Biochemist: The target is an HTH domain-containing protein from Paracoccus: MPYEPNGPGWKRGATSADAAAKIAPRAETLRQMALDALRAAGEPMTADEIAARLRMDRLSIRPRISELKSAGRVVDSGQRGKTQAGKNAVRWRIAGAGGANHG

The starting nanobody, numbered sequentially along its chain, is: QVQLQESGGGLVQAGGSLRLSCAASGTDVSIDDMGWYRQAPGKERELVAGISRSGSTSYADSVKSRFTISRDNAKNTVYLQMNSLKPEDTAVYYCAADTDTGDYALYWGQGTQVTVSS

Structural biologist: Every structure and outcome here is a computed view of the interface, not a laboratory measurement.

Biochemist: What do T101S and Y104F do together in the nanobody's CDR3?

Structural biologist: The variant ranks worse than the starting design, which remains the incumbent. Binder Tyr104 originally rests against target Thr83, while binder Thr101 only grazes target Asn88. The mutations remove a methyl group and a hydroxyl, but the variant cannot be placed reliably, and neither loss can be singled out.

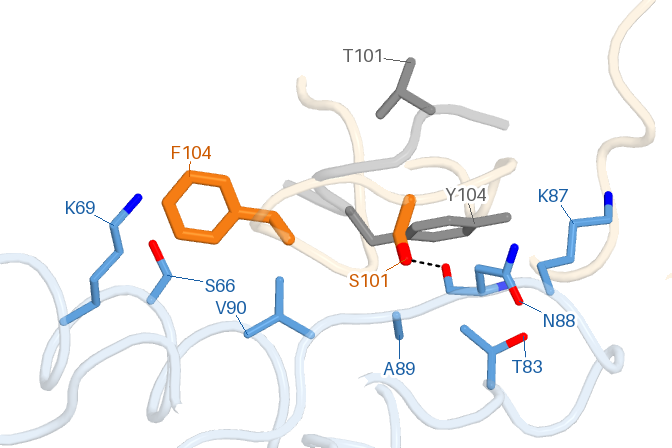
T101S and Y104F near target Thr83 and Asn88, with old side chains gray, new ones orange and target residues blue. These views use one predicted model apiece and draw its polar contacts as dashes; the discussion ignores those that don't recur across predictions.

Biochemist: How about S58N in CDR2 with L106T in CDR3?

Structural biologist: That pair ranks better and becomes the incumbent. Binder Leu106 lay against target Arg62 and Pro63; the smaller threonine keeps the proline contact, and its backbone hydrogen-bonds to target Ser66. At binder position 58, a hydrogen bond to target Asp57 fades to a glancing touch.

The nanobody also shifts. Its Asp32 gains a salt bridge to target Arg62, its Asp103 meets target Trp92, and its Tyr37 leaves target Pro63. Its Glu44 trades target Ala27 and Arg31 for Arg26. Either mutation could drive this rearrangement.

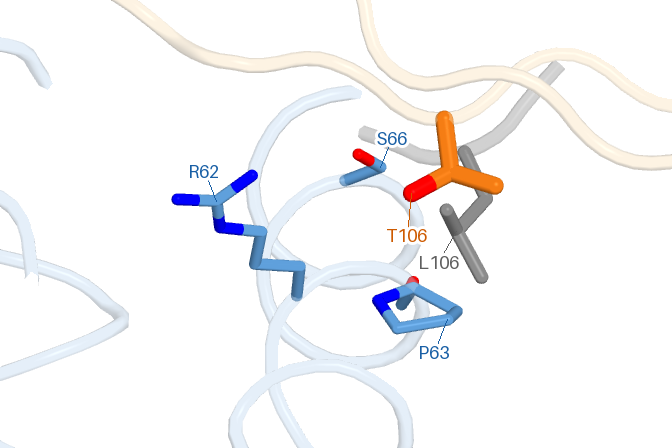
L106T beside target Arg62, Pro63 and Ser66, with the old binder overlaid on the new pose.

Biochemist: What happens with D33K in CDR1?

Structural biologist: It is predicted to bind far worse. Binder Asp33 forms salt bridges with target Arg58 and Arg62 and sits against Leu59 in the same helical stretch. With lysine, no dependable binding arrangement emerges. Losing the carboxylate probably leaves those arginines short of a partner, and a positive charge could add repulsion.

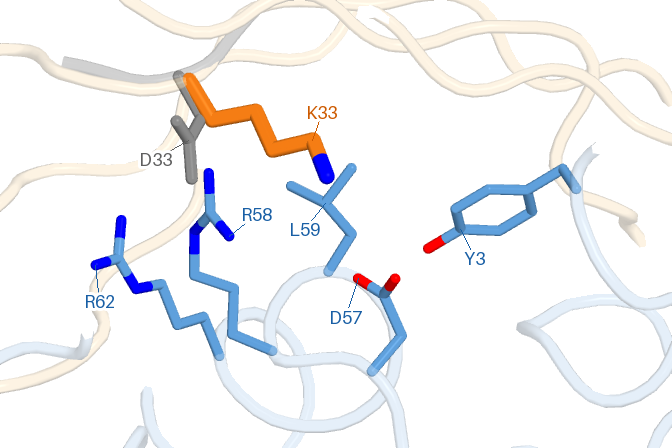
D33K overlaid on the earlier pose, near target Arg58, Leu59 and Arg62.

Biochemist: And G50D with R53E, both in CDR2?

Structural biologist: Together they rank far worse. Binder Gly50 just brushes target Leu59, and binder Arg53 sits near the similarly charged target Lys87. Glutamate might seem a good partner for that lysine, whereas aspartate could put bulk and charge beside a hydrophobic leucine. The variant's placement is too uncertain to check either idea.

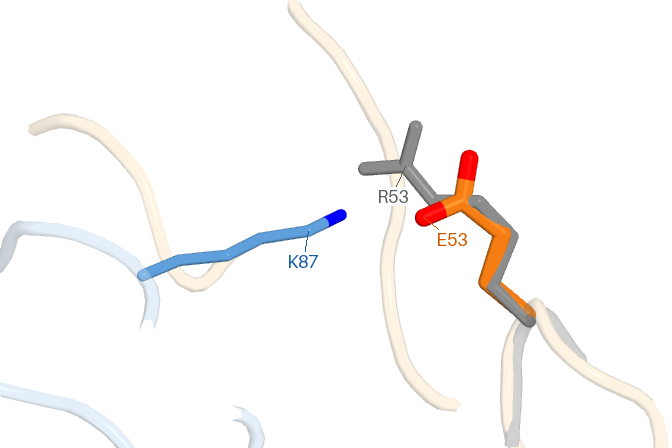
R53E overlaid on the earlier pose, beside target Lys87.

Biochemist: Where does G102D in CDR3 land?

Structural biologist: It ranks far higher and is carried forward. Binder Gly102 offered a backbone-to-backbone hydrogen bond with target Val90. Aspartate keeps it, nestles against target Ala89 and Val90, and forms a salt bridge with target Arg80, so it appears to complement these strands in both shape and charge. Elsewhere, binder Asp32 now pairs with target Lys87, and binder Tyr104 hydrogen-bonds to the backbone of target Asn88.

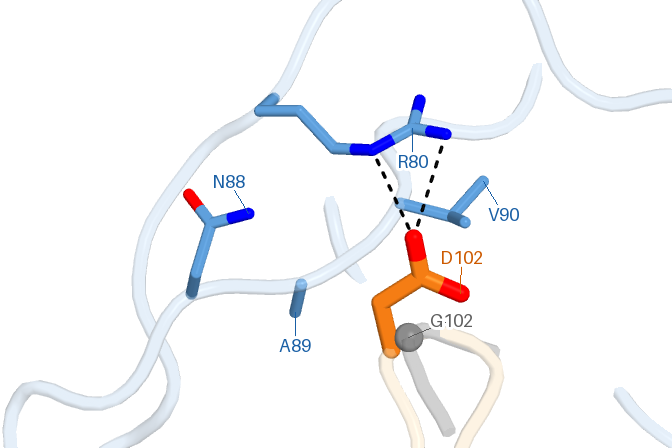
G102D with target Arg80, Asn88, Ala89 and Val90.

Biochemist: What does S56R do in CDR2?

Structural biologist: This mutation is predicted to be harmful. Binder Ser56 has no consistent partner, while arginine brings a positive charge close to target Arg58. Repulsion may explain why the nanobody moves, losing the salt bridge from its Asp32 to target Lys87 and framework contacts with target Arg26 and Asp57.

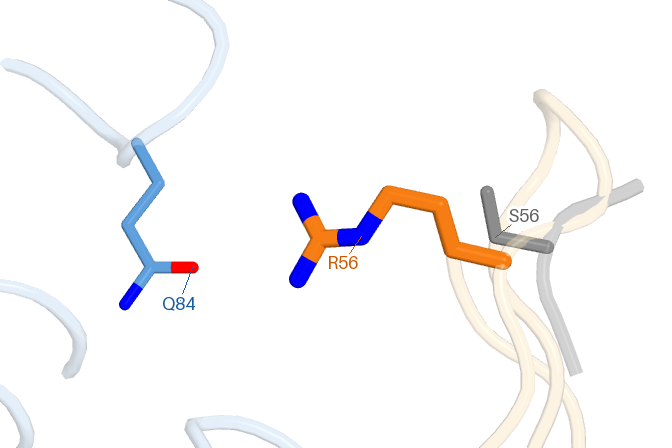
S56R shown with target Gln84.

Biochemist: And A105P in CDR3?

Structural biologist: It ranks lower than the incumbent. Alanine and proline both merely skim target Ser66, so the local contact explains little. Proline's constrained backbone may reshape the loop: the pose changes, binder Tyr104 loses its hydrogen bond to target Asn88, and binder Asp32 and Leu47 part from target Lys87 and Asp57, respectively.

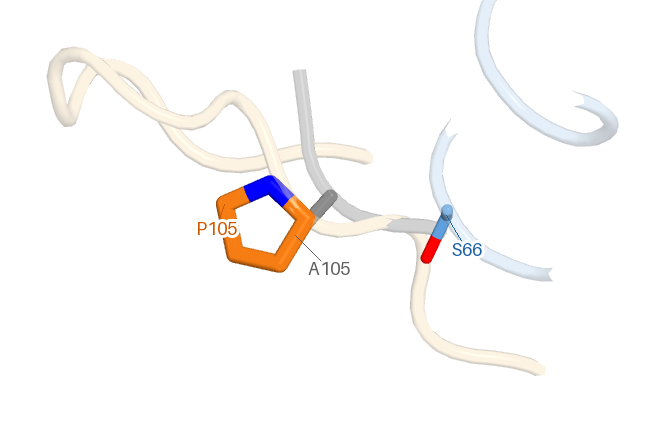
A105P beside target Ser66.

Biochemist: How does Y104Q fare, one position earlier?

Structural biologist: It is expected to be a much weaker binder. The nanobody's Tyr104 lies against target Arg62, Thr83 and Ala89 while bonding to the Asn88 backbone. Glutamine retains only the arginine contact, probably because it lacks the ring's breadth and reach. The nanobody also repositions: its Asp100 comes against target Lys87, but its Asp32 loses that lysine and its Glu44 leaves target Pro25.

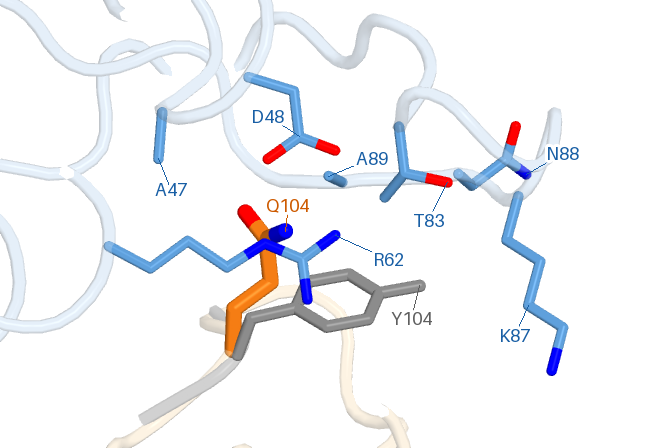
Y104Q among target Arg62, Thr83, Asn88 and Ala89.

Biochemist: What about R53Q in CDR2?

Structural biologist: This variant is predicted to bind better and takes over as the incumbent. Binder Arg53 held a positive charge near target Lys87, whereas neutral glutamine accepts a hydrogen bond from it. The likely benefit is that a repulsion becomes an attraction.

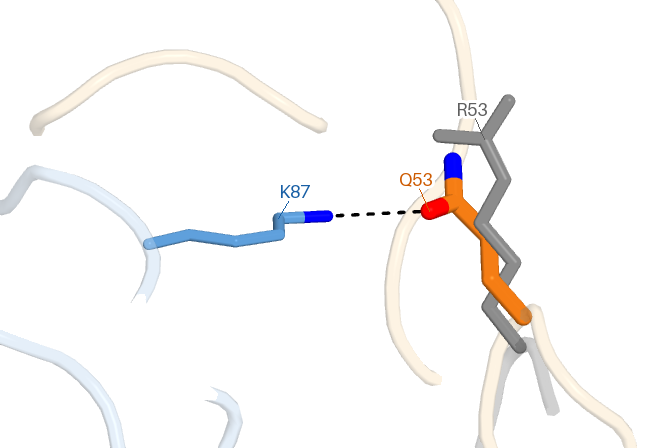
R53Q beside target Lys87.

Biochemist: What comes of T106M in CDR3?

Structural biologist: It ranks far worse. Binder Thr106 fits against target Pro63, with its backbone bonded to target Ser66, and the methionine variant has no trustworthy pose. A backbone bond needs no particular side chain, but a longer one might keep the backbone from approaching closely enough.

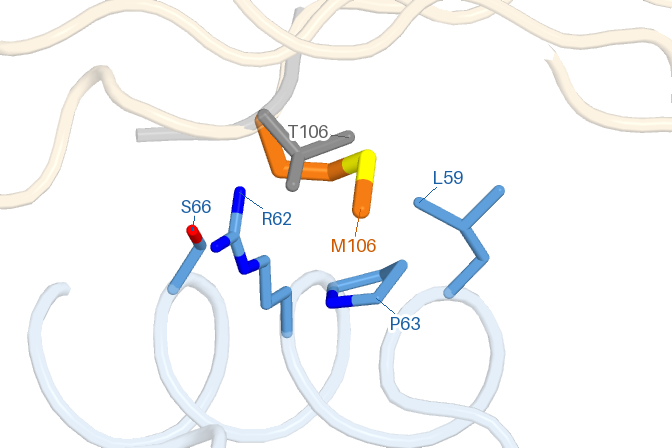
T106M overlaid on the earlier pose, near target Pro63 and Ser66.

Biochemist: Suppose D32E in CDR1 is combined with D98T in CDR3?

Structural biologist: The combination is predicted to be very harmful. Binder Glu32 preserves the aspartate's salt bridges to target Arg62 and Lys87. Binder Thr98, however, hardly reaches target Arg62, with which the original aspartate formed a salt bridge. Framework contacts with target Pro25 and Asp57 also disappear. The lost charge pair is the plausible cause, though neither mutation appears alone.

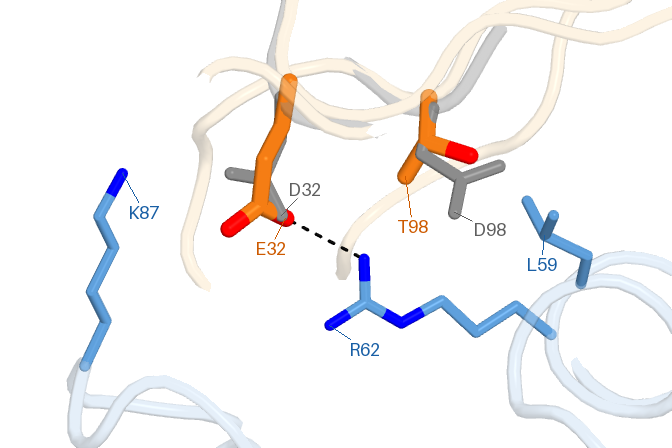
D32E and D98T with target Leu59, Arg62 and Lys87.

Biochemist: What if D102G restores the original glycine in CDR3?

Structural biologist: The reversion ranks worse, so aspartate stays. Glycine maintains the backbone hydrogen bond to target Val90 but gives up the salt bridge to target Arg80 and the packing against target Ala89 and Val90. That suggests the side chain itself contributes.

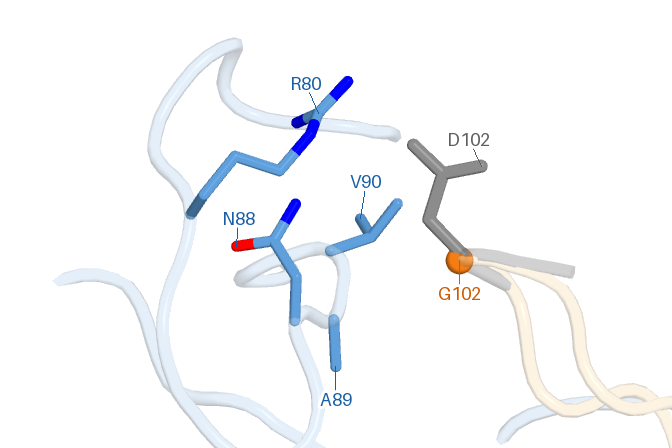
D102G near target Arg80, Ala89 and Val90.

Biochemist: And Q53Y in CDR2?

Structural biologist: Predicted binding is far worse. Binder Gln53 hydrogen-bonds to target Lys87, and with tyrosine the complex is left uncertain. Since both residues are neutral, avoiding positive charge seems insufficient here. The rigid ring may not fit where flexible glutamine, or even arginine, can.

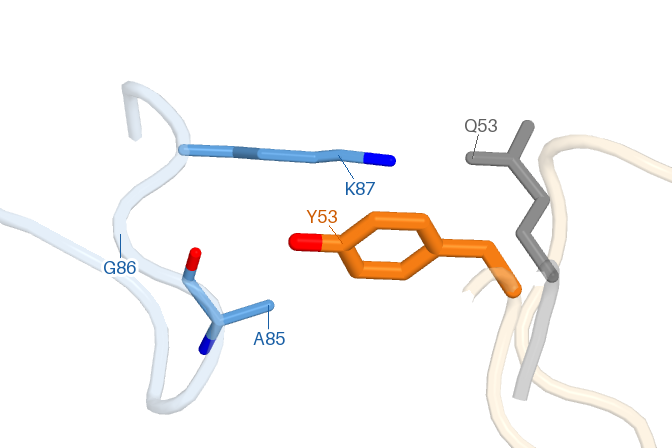
Q53Y overlaid on the earlier pose, near target Ala85, Gly86 and Lys87.

Biochemist: How does D103Y in CDR3 compare?

Structural biologist: It ranks far below the incumbent. Binder Asp103 forms a salt bridge with target Lys69 and leans on target Trp92. Tyrosine could in principle pack against tryptophan, but no convincing pose supports that. Lost charge, added bulk or both may be responsible.

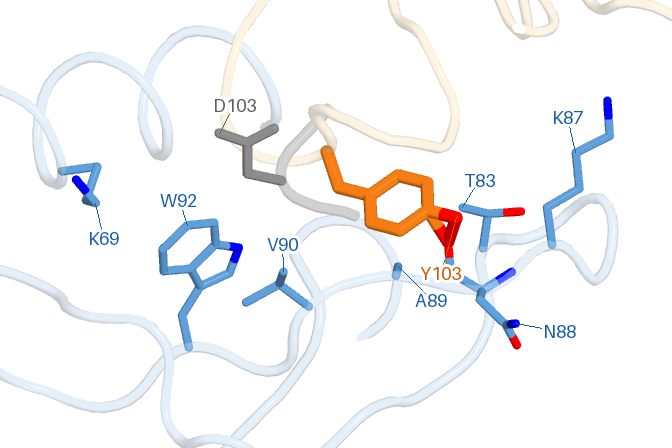
D103Y with target Lys69, Val90 and Trp92.

Biochemist: What about reverting both D102G and T106L in CDR3?

Structural biologist: This variant ranks far worse. Its geometry is unreliable, leaving in doubt the incumbent's contacts with target Arg80, Ala89 and Val90, and with target Pro63 and Ser66. Because D102G alone costs less on the same incumbent, binder Leu106 appears to add harm. That supports a role for threonine in the earlier paired gain.

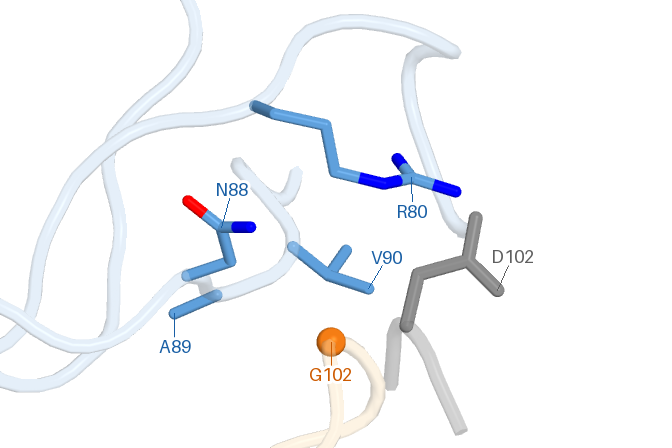
D102G shown with target Arg80, Asn88, Ala89 and Val90.

Biochemist: And D100E with T106R in that loop?

Structural biologist: A much weaker binder is expected. In the incumbent, binder Asp100 pairs with target Lys87, and binder Thr106 meets target Pro63 and Ser66. The new contacts cannot be read with confidence. Glutamate keeps the charge but extends its reach, while arginine adds bulk and positive charge near target Arg62; either could hurt.

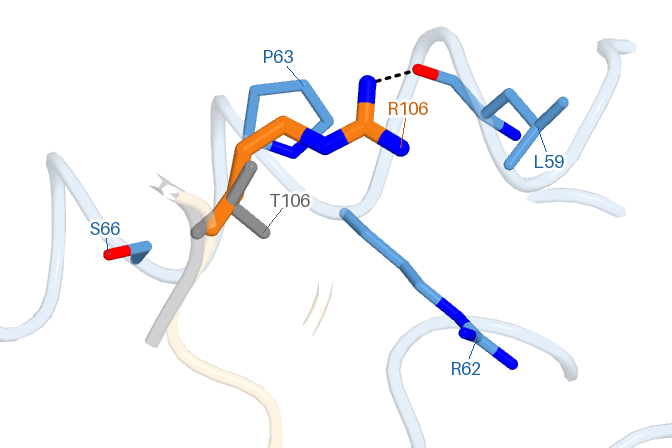
T106R near target Arg62, Pro63 and Ser66.

Biochemist: What does D33A do in CDR1?

Structural biologist: It ranks far lower. Alanine cannot reproduce binder Asp33's salt bridges to target Arg58 and Arg62, and the prediction settles on no clear pose. With alanine and lysine both faring so poorly, losing the aspartate seems sufficient, even without charge reversal.

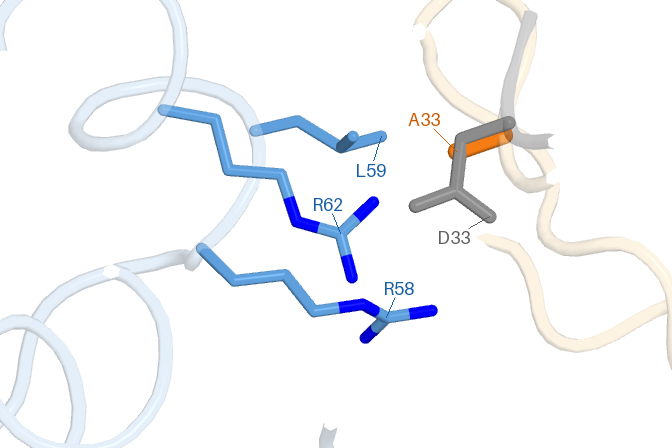
D33A beside target Arg58, Leu59 and Arg62.

Biochemist: How about M34F in CDR1 with T106Y in CDR3?

Structural biologist: The pair is predicted to bind far worse. Binder Met34 only lightly touches target Leu59, whereas binder Thr106 sits against target Pro63, and the variant's placement is doubtful. Crowding by tyrosine would fit the other large replacements at binder position 106, but phenylalanine could also disturb the nanobody's own packing.

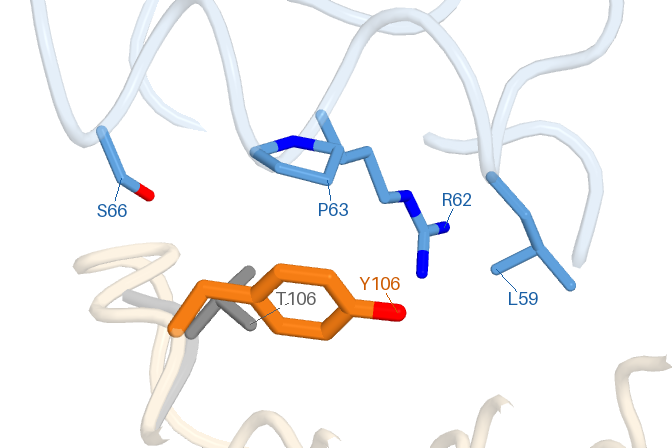
T106Y with target Leu59, Arg62, Pro63 and Ser66.

Biochemist: What is the effect of Y104M in CDR3?

Structural biologist: It ranks worse. Methionine still lies against target Arg62 but lacks tyrosine's contacts with target Thr83, Asn88 and Ala89. The penalty is milder than glutamine's, perhaps because a hydrophobic chain better imitates the ring, although the two are compared with different incumbents.

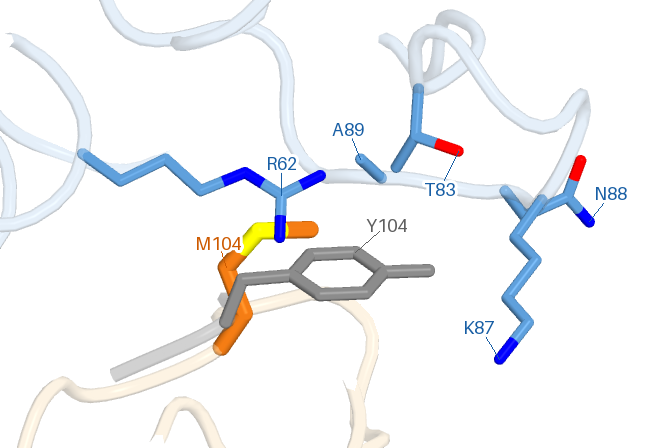
Y104M among target Arg62, Thr83, Asn88 and Ala89.

Biochemist: Which design comes out best overall?

Structural biologist: The one carrying R53Q, S58N, G102D and L106T. It ranks far better than the start and has a confidently predicted interface, in which binder Asn58 does hydrogen-bond to target Asp57. Its sequence is: QVQLQESGGGLVQAGGSLRLSCAASGTDVSIDDMGWYRQAPGKERELVAGISQSGSTNYADSVKSRFTISRDNAKNTVYLQMNSLKPEDTAVYYCAADTDTDDYATYWGQGTQVTVSS

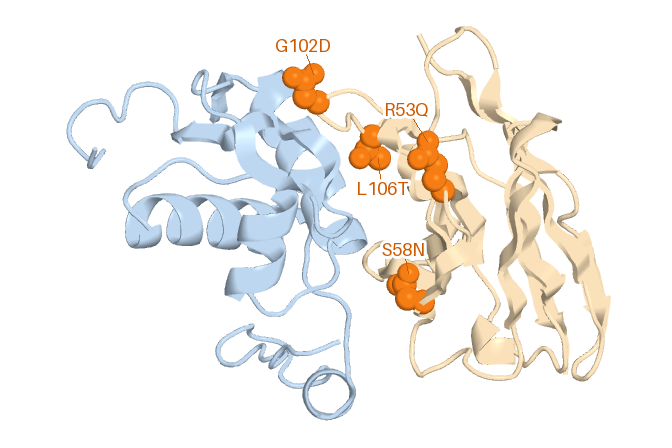
The whole final complex, with the target pale blue, the binder pale orange and side chains that differ from the start as orange spheres.

Biochemist: So what does this target want from a binder?

Structural biologist: The predictions favor acidic side chains facing its arginines and lysines. Binder Asp32, Asp33 and Asp98 gather around target Arg62, with Asp33 also reaching target Arg58. Binder Asp32 and Asp100 pair with target Lys87, Asp102 with target Arg80, and Asp103 with target Lys69. Single mutations give the clearest support for binder positions 33, 102 and 103.

They also favor particular shapes on the binder: tyrosine at 104 to span helix and strand, compact threonine at 106 against target Pro63, and neutral, flexible glutamine at 53 beside target Lys87. The nanobody's framework adds contacts through Tyr37, Glu44, Leu47 and Trp108, though no variant probes them.

The predictions argue against removing those aspartates, placing positive charge at binder positions 33, 53 or 56, and putting a large side chain at 106, tyrosine at 53 or proline at 105.